# Reading a nanobody interface with a stress-response A/B barrel protein

The target is a stress-response A/B barrel domain-containing protein from the fungal family Ceratobasidiaceae. Its binding site spans helices, nearby loops and several beta strands.

Target sequence: MSDRFVVFVTIVPKTPEQQKDVVQLLHDVRPAWLALPGSLSHDVGTAKDGDELGTVYLTEIYSSPQGLTDFSKIPEHDQMKEKLMPIIQADKLVITQVVTNGEFSK

Starting nanobody (VHH) sequence: QVQLQESGGGLVQPGGSLRLSCAASGFTLIEHMMSWVRQAPGEGREWVSGIEAMEGATDYADSVKGRFTIARDNVKNTLYLLMDSLKSDDTAVYYCAKGGKFSITEDLSDFDSWGQGTQVTVSS

In silico complex, binder last:
């Protein structure tokens, strides 16, 4: 419980105008993602002051690596990725998997 | 042209370790589900491990869980299988396979490209 598995994702759309489409696709998967028992937090963001590339930032927090594995097996995962992959620059996709060592909150 | 080239197999004693590599060309590895599949002498092919497209969730057959680790290096466009605590039952030809879907699948019909395989022999 004290350690979390965190996945940071940086997504650059093929055009800056497609940023909204990327955000919408990530939002659309949230109900199915959050229904899984290992899913803790799903945050989608964009640069505070914008950027020319239209980059989208995703943070996923799981109770363990099994949470990401369970997400990878639901049909909503494939449905989301079928729509997402054609509108992103795959060579600029950055994914960082992290294990934290304690909660810190107010 | 999609190509997968395995390497790193060999002869090892029980309890030993090996690292298999699979160099991919003609596609970007992170865009696809990737797996290791093995075939023991006189047997059918058995799914061993997979790693999903993008986020890289991993899964393992029960027979190897805790002993094997699938990994990828997106800069080198290379898939790995790190094998520890090897047993005689692990003797097989190991294949690298590219999925036609994004999610991890054990259904071998869902793989659209295969390497030529690398032999792993665990002998006492």
């Amino acid at each position: 419980m004290s350690d979390r598995f965190v996945v940071f994702v940086t997504i650059v759309p093929k055009t800056p105008e497609q940023q909204k489409d990327v955000v919408q696709l990530l939002h659309d998967v949230r109900p199915a993602w959050l229904a899984l028992p290992g899913s803790l937090s799903h945050d989608v963001g964009t640069a505070k002051d914008g950027d020319e590339l239209g980059t989208v930032y995703l943070t996923e927090i799981y109770s363990s690596p099994q949470g990401l594995t369970d997400f990878s097996k639901i049909p909503e995962h494939d449905q989301m990725k079928e729509k997402l992959m054609p509108i992103i620059q795959a060579d600029k996709l950055v994914i960082t998997q992290v294990v934290t060592n304690g909660e810190f909150s107010k | 042209q999609v190509q997968l080239q395995e390497s790193g197999g060999g002869l090892v004693q029980p309890g030993g370790s090996l690292r298999l590599s699979c160099a991919a060309s003609g596609f970007t590895l992170i865009e696809h589900m990737m797996s290791w599949v093995r075939q023991a002498p006189g047997e059918g092919r058995e799914w061993v491990s997979g790693i999903e497209a993008m986020e890289g969730a991993t899964d393992y057959a029960d027979s190897v869980k805790g002993r094997f680790t699938i990994a990828r290096d997106n800069v080198k466009n290379t898939l790995y299988l790190l094998m520890d605590s090897l047993k005689s039952d692990d003797t097989a030809v190991y294949y690298c396979a590219k999925g036609g879907k994004f999610s991890i699948t054990e259904d071998l019909s869902d793989f659209d490209s295969w390497g030529q395989g690398t032999q792993v022999t665990v002998s006492s």

Numbering is sequential along each chain and follows no antibody scheme. All structures and binding effects here are computed rather than measured, and may be mistaken. Each variant mutates the template, meaning the best binder so far, and only a superior variant replaces it.

## 1. E55V

In CDR2, binder Glu55 touches target Leu68 and forms a salt bridge with Lys81, but lies near the like-charged Glu60. What does E55V do?

Prediction: The variant is level with the template by the score. Val55 loses the salt bridge, keeps target Leu68 and a backbone hydrogen bond to Gln97, and adds Ile95. Less repulsion and extra packing may offset the lost attraction.

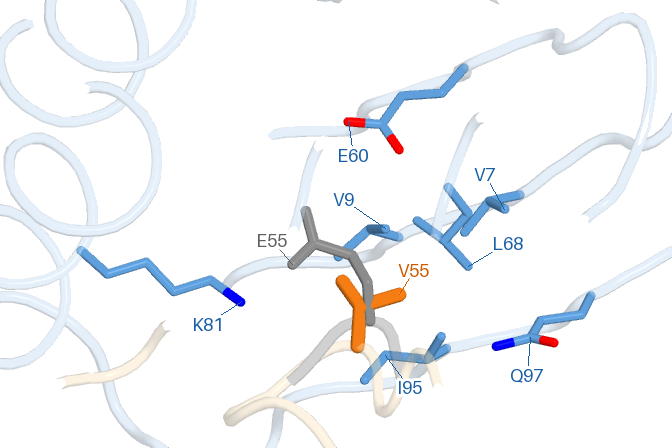
E55V near target Glu60, Leu68, Lys81 and Ile95, with the old side chain gray, the new one orange and target residues blue. In every panel, a dashed line is a polar contact in that particular model; the text follows the consensus of the predictions, so the two can differ.

## 2. S103T

Binder Ser103, in CDR3, hydrogen-bonds to target Asp78 through both backbone and side chain. Does the methyl group added by S103T matter?

Prediction: By the score, the variant is inferior. Thr103 touches target Asp78 and keeps the side-chain bond, but loses the backbone bond. Branching so near the backbone may shift the loop.

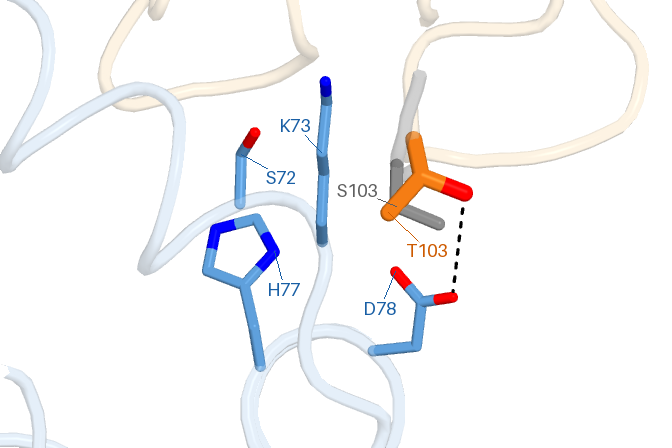
S103T beside target Ser72, Lys73, His77 and Asp78.

## 3. G99A

Binder Gly99, in CDR3, has no lasting contact with the target. How does G99A fare?

Prediction: This variant is superior by the score and becomes the template. Ala99 has no lasting contact either, so contacts do not explain the gain. Alanine is less flexible than glycine and might steady the loop.

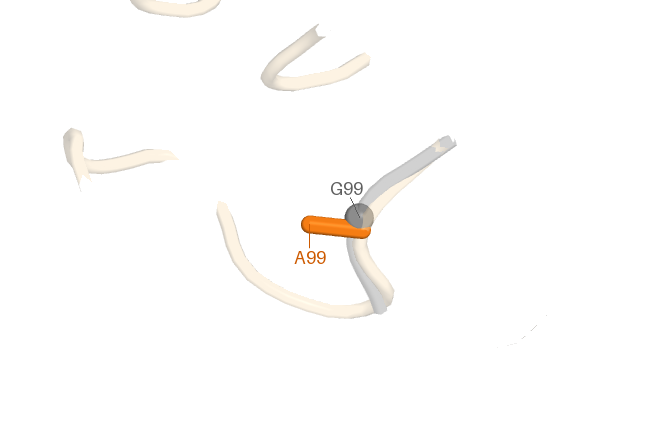
G99A, with no target residue close enough to be drawn.

## 4. M54F

From CDR2, binder Met54 nestles among target Ile11, Lys81, Leu84, Met85 and Leu93. What happens when M54F puts a ring there?

Prediction: The result is far inferior by the score. Phe54 retains only target Met85 and Leu93, and binder Ile30 loses target Ile95. A rigid ring probably cannot follow flexible methionine into this largely hydrophobic pocket.

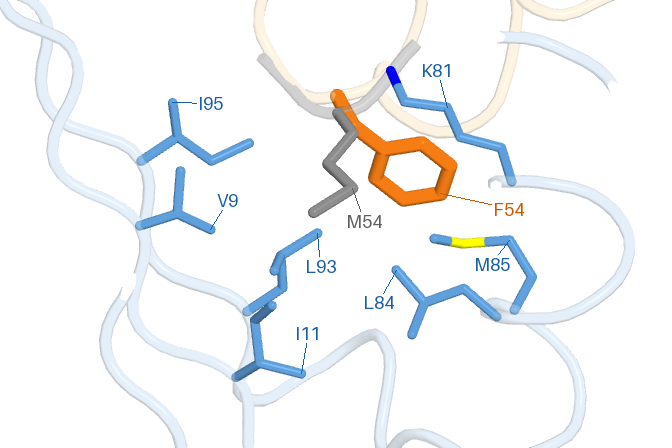
M54F among target Ile11, Lys81, Leu84, Met85 and Leu93.

## 5. M54I and T58Q

Binder Met54 occupies that pocket, while Thr58, also in CDR2, bonds through its backbone to target Thr69. How do M54I and T58Q perform together?

Prediction: The pair is inferior by the score. Gln58 keeps the backbone bond. Ile54 touches target Met85, Leu93 and Ile95 but misses Ile11, Lys81 and Leu84. Its shorter reach is a plausible cause, though neither mutation is tested alone.

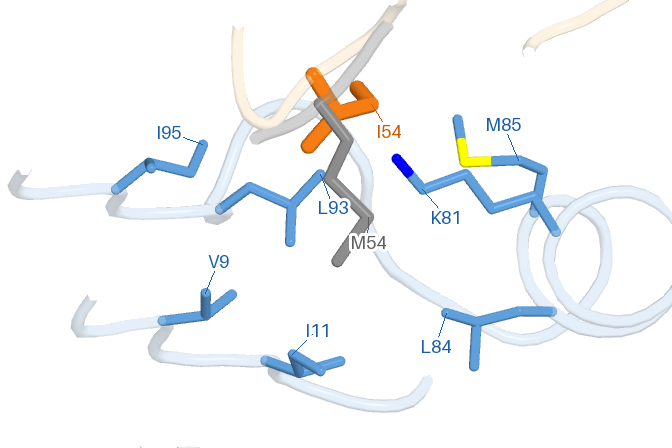
M54I among target Ile11, Leu84, Met85, Leu93 and Ile95.

## 6. S103D

In the current template, binder Ser103 hydrogen-bonds to target Asp78 and the backbone of Ser72. What comes of adding a negative charge with S103D?

Prediction: The score is about the same, so the template stays. Asp103 gains a salt bridge to target Lys81 and a hydrogen bond to His77, but sits near the negative Asp78. Binder Glu52 also loses its bond to target His77. These changes may cancel.

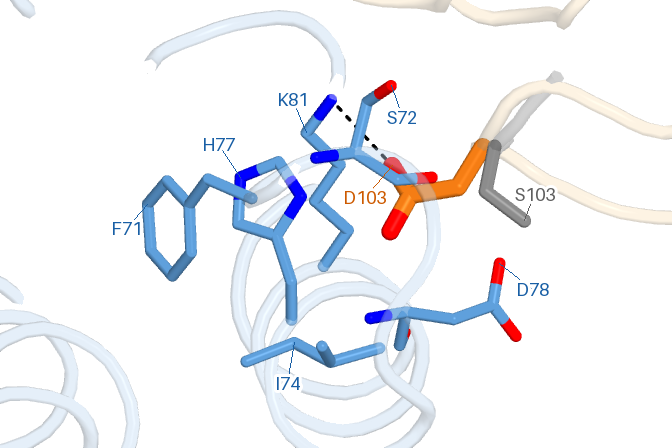
S103D near target Ser72, His77, Asp78 and Lys81.

## 7. A53S

The backbone of binder Ala53, in CDR2, hydrogen-bonds to target Lys81. What does the hydroxyl of A53S change?

Prediction: Variant and template are comparable by the score. Ser53 keeps that bond and adds one from its side chain to the same lysine. The new bond may merely repay the cost of displacing water.

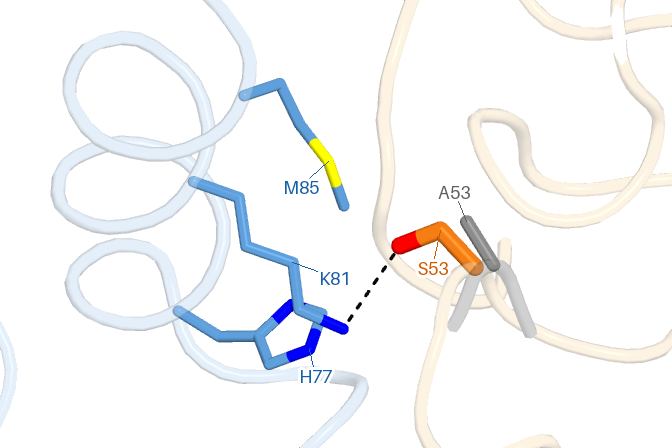
A53S beside target His77, Lys81 and Met85.

## 8. E55S and G56L

Binder Glu55 contacts target Leu68 and Lys81, and both it and its CDR2 neighbor Gly56 make backbone bonds to target Gln97. What follows from E55S with G56L?

Prediction: By the score, the combination is far inferior. The binder cannot be placed reliably, so its contacts are unknown. Leucine might distort a turn that relies on glycine, but this variant cannot separate the two mutations.

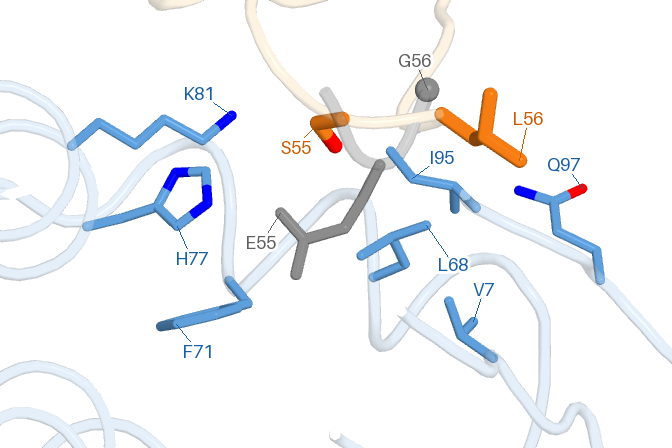
E55S and G56L with target Val7, Leu68, Lys81 and Gln97.

## 9. M54F and K101G

Binder Met54 sits in the hydrophobic pocket, whereas Lys101, in CDR3, only grazes target Asp78. Where does M54F rank when paired with K101G?

Prediction: It is far inferior by the score. Gly101 makes no lasting contact, and Phe54 again holds only target Met85 and Leu93. Since M54F alone causes a large drop, it probably suffices to explain this one.

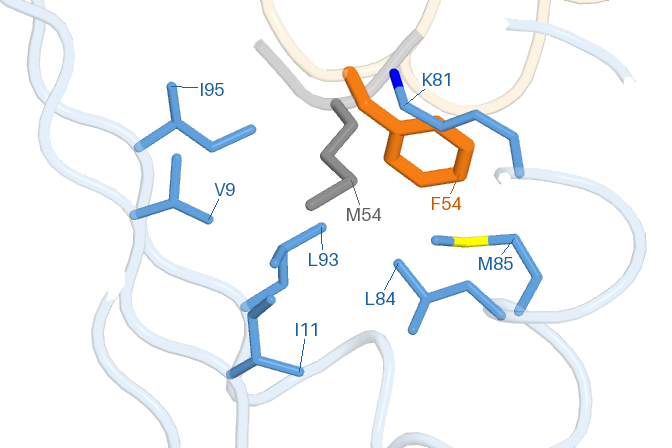
M54F near target Val9, Leu84, Met85 and Leu93.

## 10. E31M and G100R

Binder Glu31, in CDR1, rests against target Ala90, while binder Gly100, in CDR3, has no regular partner on the target. What do E31M and G100R bring?

Prediction: Together they are superior by the score, and both enter the template. Met31 spreads across target Met85, Ile88 and Ala90, while Arg100 makes no lasting contact. Methionine likely suits this nonpolar patch better than glutamate, although an indirect contribution from arginine remains possible.

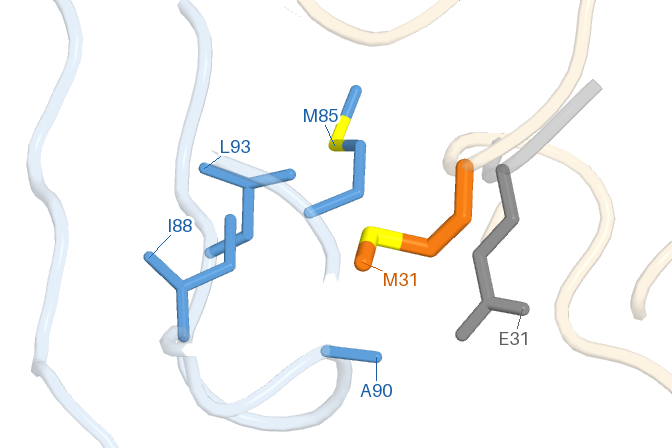
E31M beside target Met85, Ile88, Ala90 and Leu93.

## 11. E52D

In CDR2, binder Glu52 touches target Ser72, hydrogen-bonds to His77 and pairs with Lys81. What if E52D shortens the side chain while keeping its charge?

Prediction: The variant proves superior by the score and is carried forward. Asp52 gives up target His77 and Lys81 and hydrogen-bonds to Ser72. The shorter acid may fit this polar spot with less strain, outweighing the lost salt bridge.

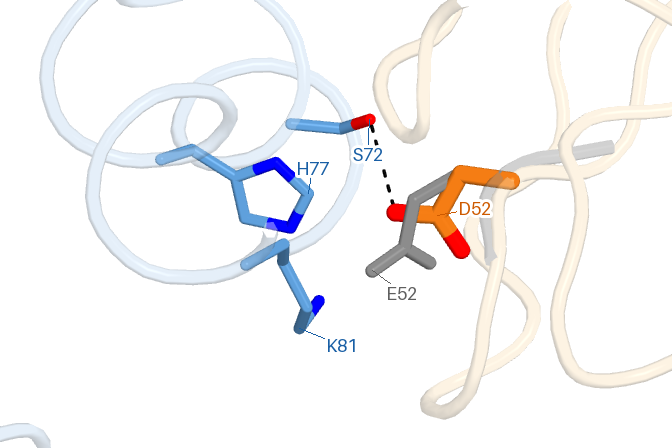
E52D near target Ser72, His77 and Lys81.

## 12. A57Y and K101Y

Binder Ala57, in CDR2, meets target Leu68, and binder Lys101 now lies against target Asp78. How does the interface respond to A57Y and K101Y?

Prediction: This double mutation is far inferior by the score. No dependable binding arrangement emerges. A bulky ring may crowd the target's helices, but either tyrosine, or both, could be responsible.

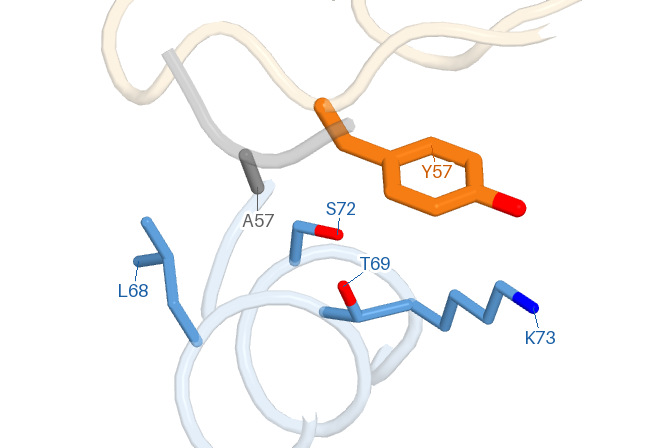
A57Y with target Leu68, Thr69, Ser72 and Lys73.

## 13. T58L

Binder Thr58 hydrogen-bonds to target Thr69 through its backbone. What is the effect of a nonpolar side chain in T58L?

Prediction: By the score, little changes, and the template keeps threonine. Leu58 makes the same bond, suggesting that the side chain matters little here. That also points toward M54I as the liability in variant 5.

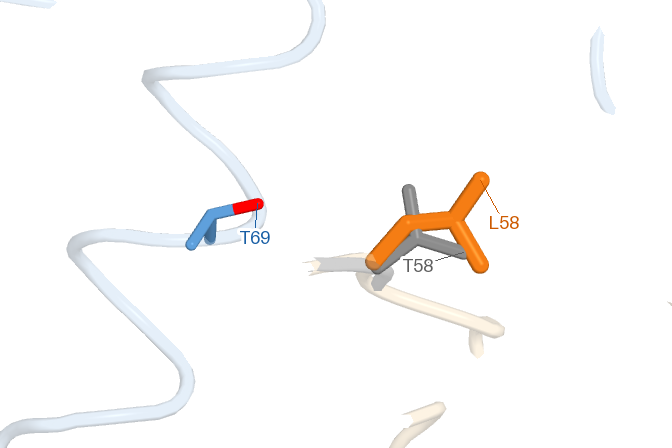
T58L beside target Thr69.

## 14. M31E and M54F

Binder Met31 covers target Met85, Ile88 and Ala90, and binder Met54 now touches target Val9, Lys81, Leu84, Met85 and Leu93. How do M31E and M54F compare?

Prediction: They leave the variant far inferior by the score. Glu31 merely brushes target Ala90, and Phe54 reaches only target Met85 and Leu93. Both losses of packing could matter, but M54F is so costly alone that the share of M31E is unclear.

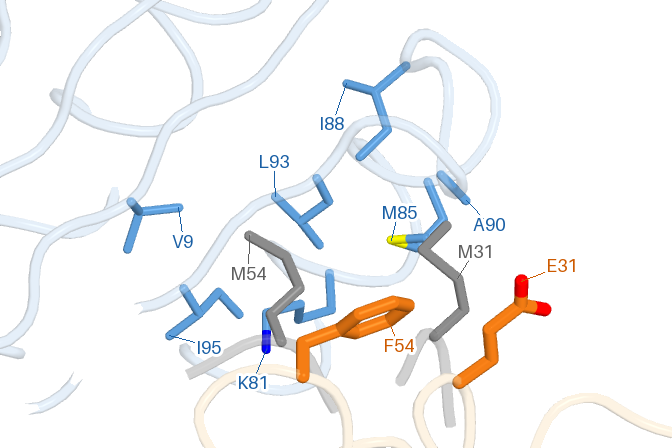
M31E and M54F among target Val9, Met85, Ile88, Ala90 and Leu93.

## 15. F102M

Binder Phe102, in CDR3, lies along a target helix at Lys81, Glu82 and Met85, with a backbone bond to Asp78. What does F102M do to the ranking?

Prediction: The variant comes out far inferior by the score. Met102 keeps the same partners, so its own contacts do not explain the drop, although binder Met54 loses target Met85. A flat ring may cover the helix better and support neighboring packing.

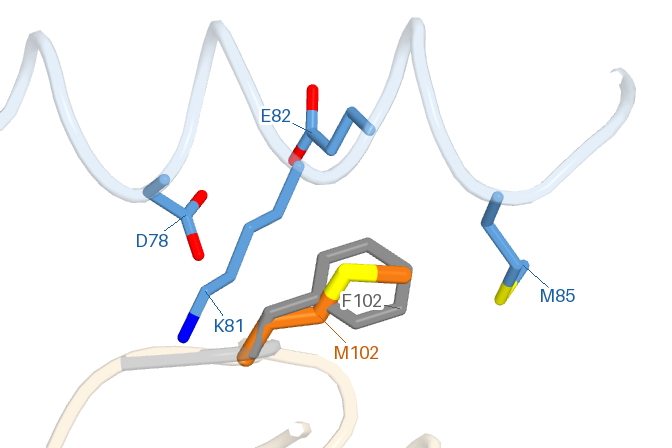
F102M against target Asp78, Lys81, Glu82 and Met85.

## 16. G56L

Binder Gly56 makes a backbone hydrogen bond to Gln97 on a target strand. How does G56L behave on its own?

Prediction: By the score, it is far inferior. The bond survives, and although binder Thr28 loses target Ala90, the contacts offer no clear cause. The loop may need a backbone shape that favors glycine, which could also account for variant 8.

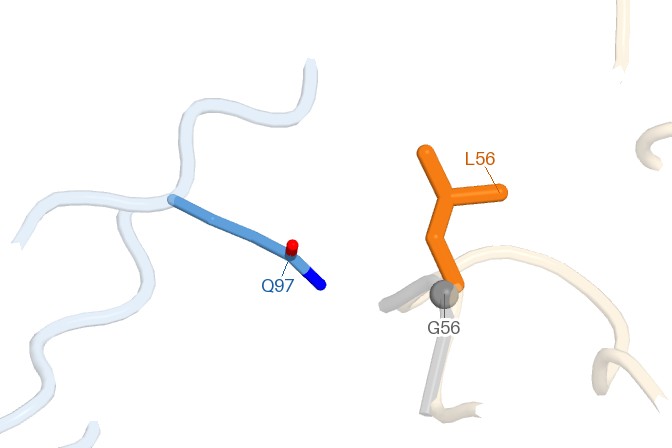
G56L beside target Gln97.

## 17. M54Y and F102K

Binder Met54 in the pocket and Phe102 on the helix both touch target Lys81 and Met85. What results from M54Y with F102K?

Prediction: The pair ranks far inferior by the score. Tyr54, like phenylalanine, retains only target Met85 and Leu93. Lys102 loses target Glu82 and the bond to Asp78, and lies against the positive Lys81. Earlier variants suggest that both mutations contribute.

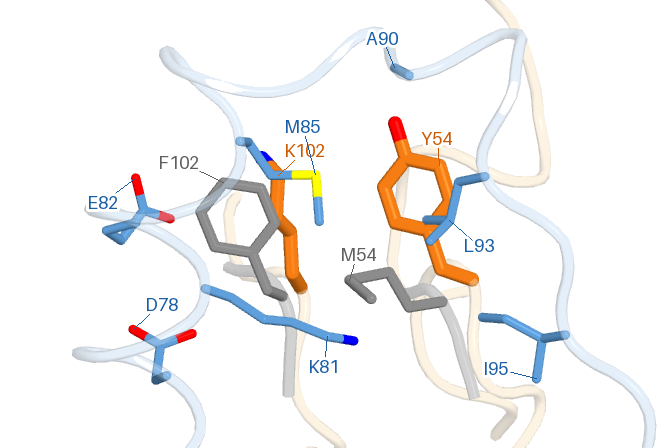
M54Y and F102K near target Asp78, Lys81, Glu82, Met85 and Leu93.

## What this target wants from a binder

The best design is variant 11, carrying E31M, E52D, G99A and G100R. It is far superior to the start by the score, and its interface is predicted with confidence.

Final sequence: QVQLQESGGGLVQPGGSLRLSCAASGFTLIMHMMSWVRQAPGEGREWVSGIDAMEGATDYADSVKGRFTIARDNVKNTLYLLMDSLKSDDTAVYYCAKARKFSITEDLSDFDSWGQGTQVTVSS

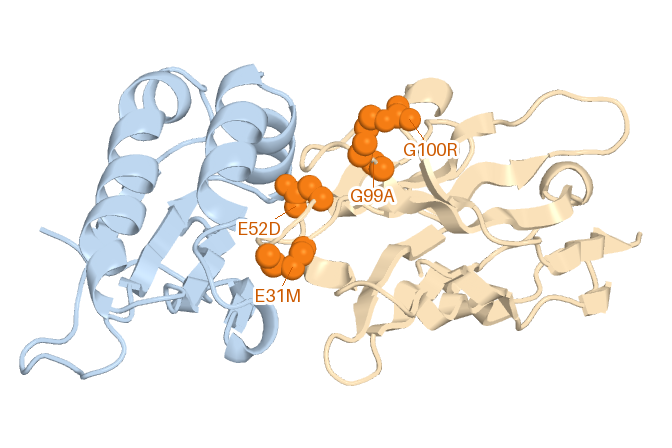
The final complex, with the target pale blue, the binder pale orange and side chains that differ from the start as orange spheres.

The predictions favor a hydrophobic cluster around target Met85. On the binder, this means a flexible methionine at 54 reaching into the pocket, a phenylalanine at 102 covering the helix, and probably a methionine at 31, whose benefit is seen only alongside Arg100.

At the polar part of the site, they favor a short acid at binder position 52 bonded to target Ser72, and serine or aspartate at binder position 103 near target Asp78. Binder Gly56 and Ala99 are also preferred, perhaps for loop shape, while positions 53, 55 and 58 tolerate the single mutations tried.

The predictions argue against rings at binder position 54, leucine at 56, threonine at 103, paired tyrosines at 57 and 101, and removing the ring at 102. Overall, predicted binding appears to depend more on side-chain shape than on extra hydrogen bonds or salt bridges.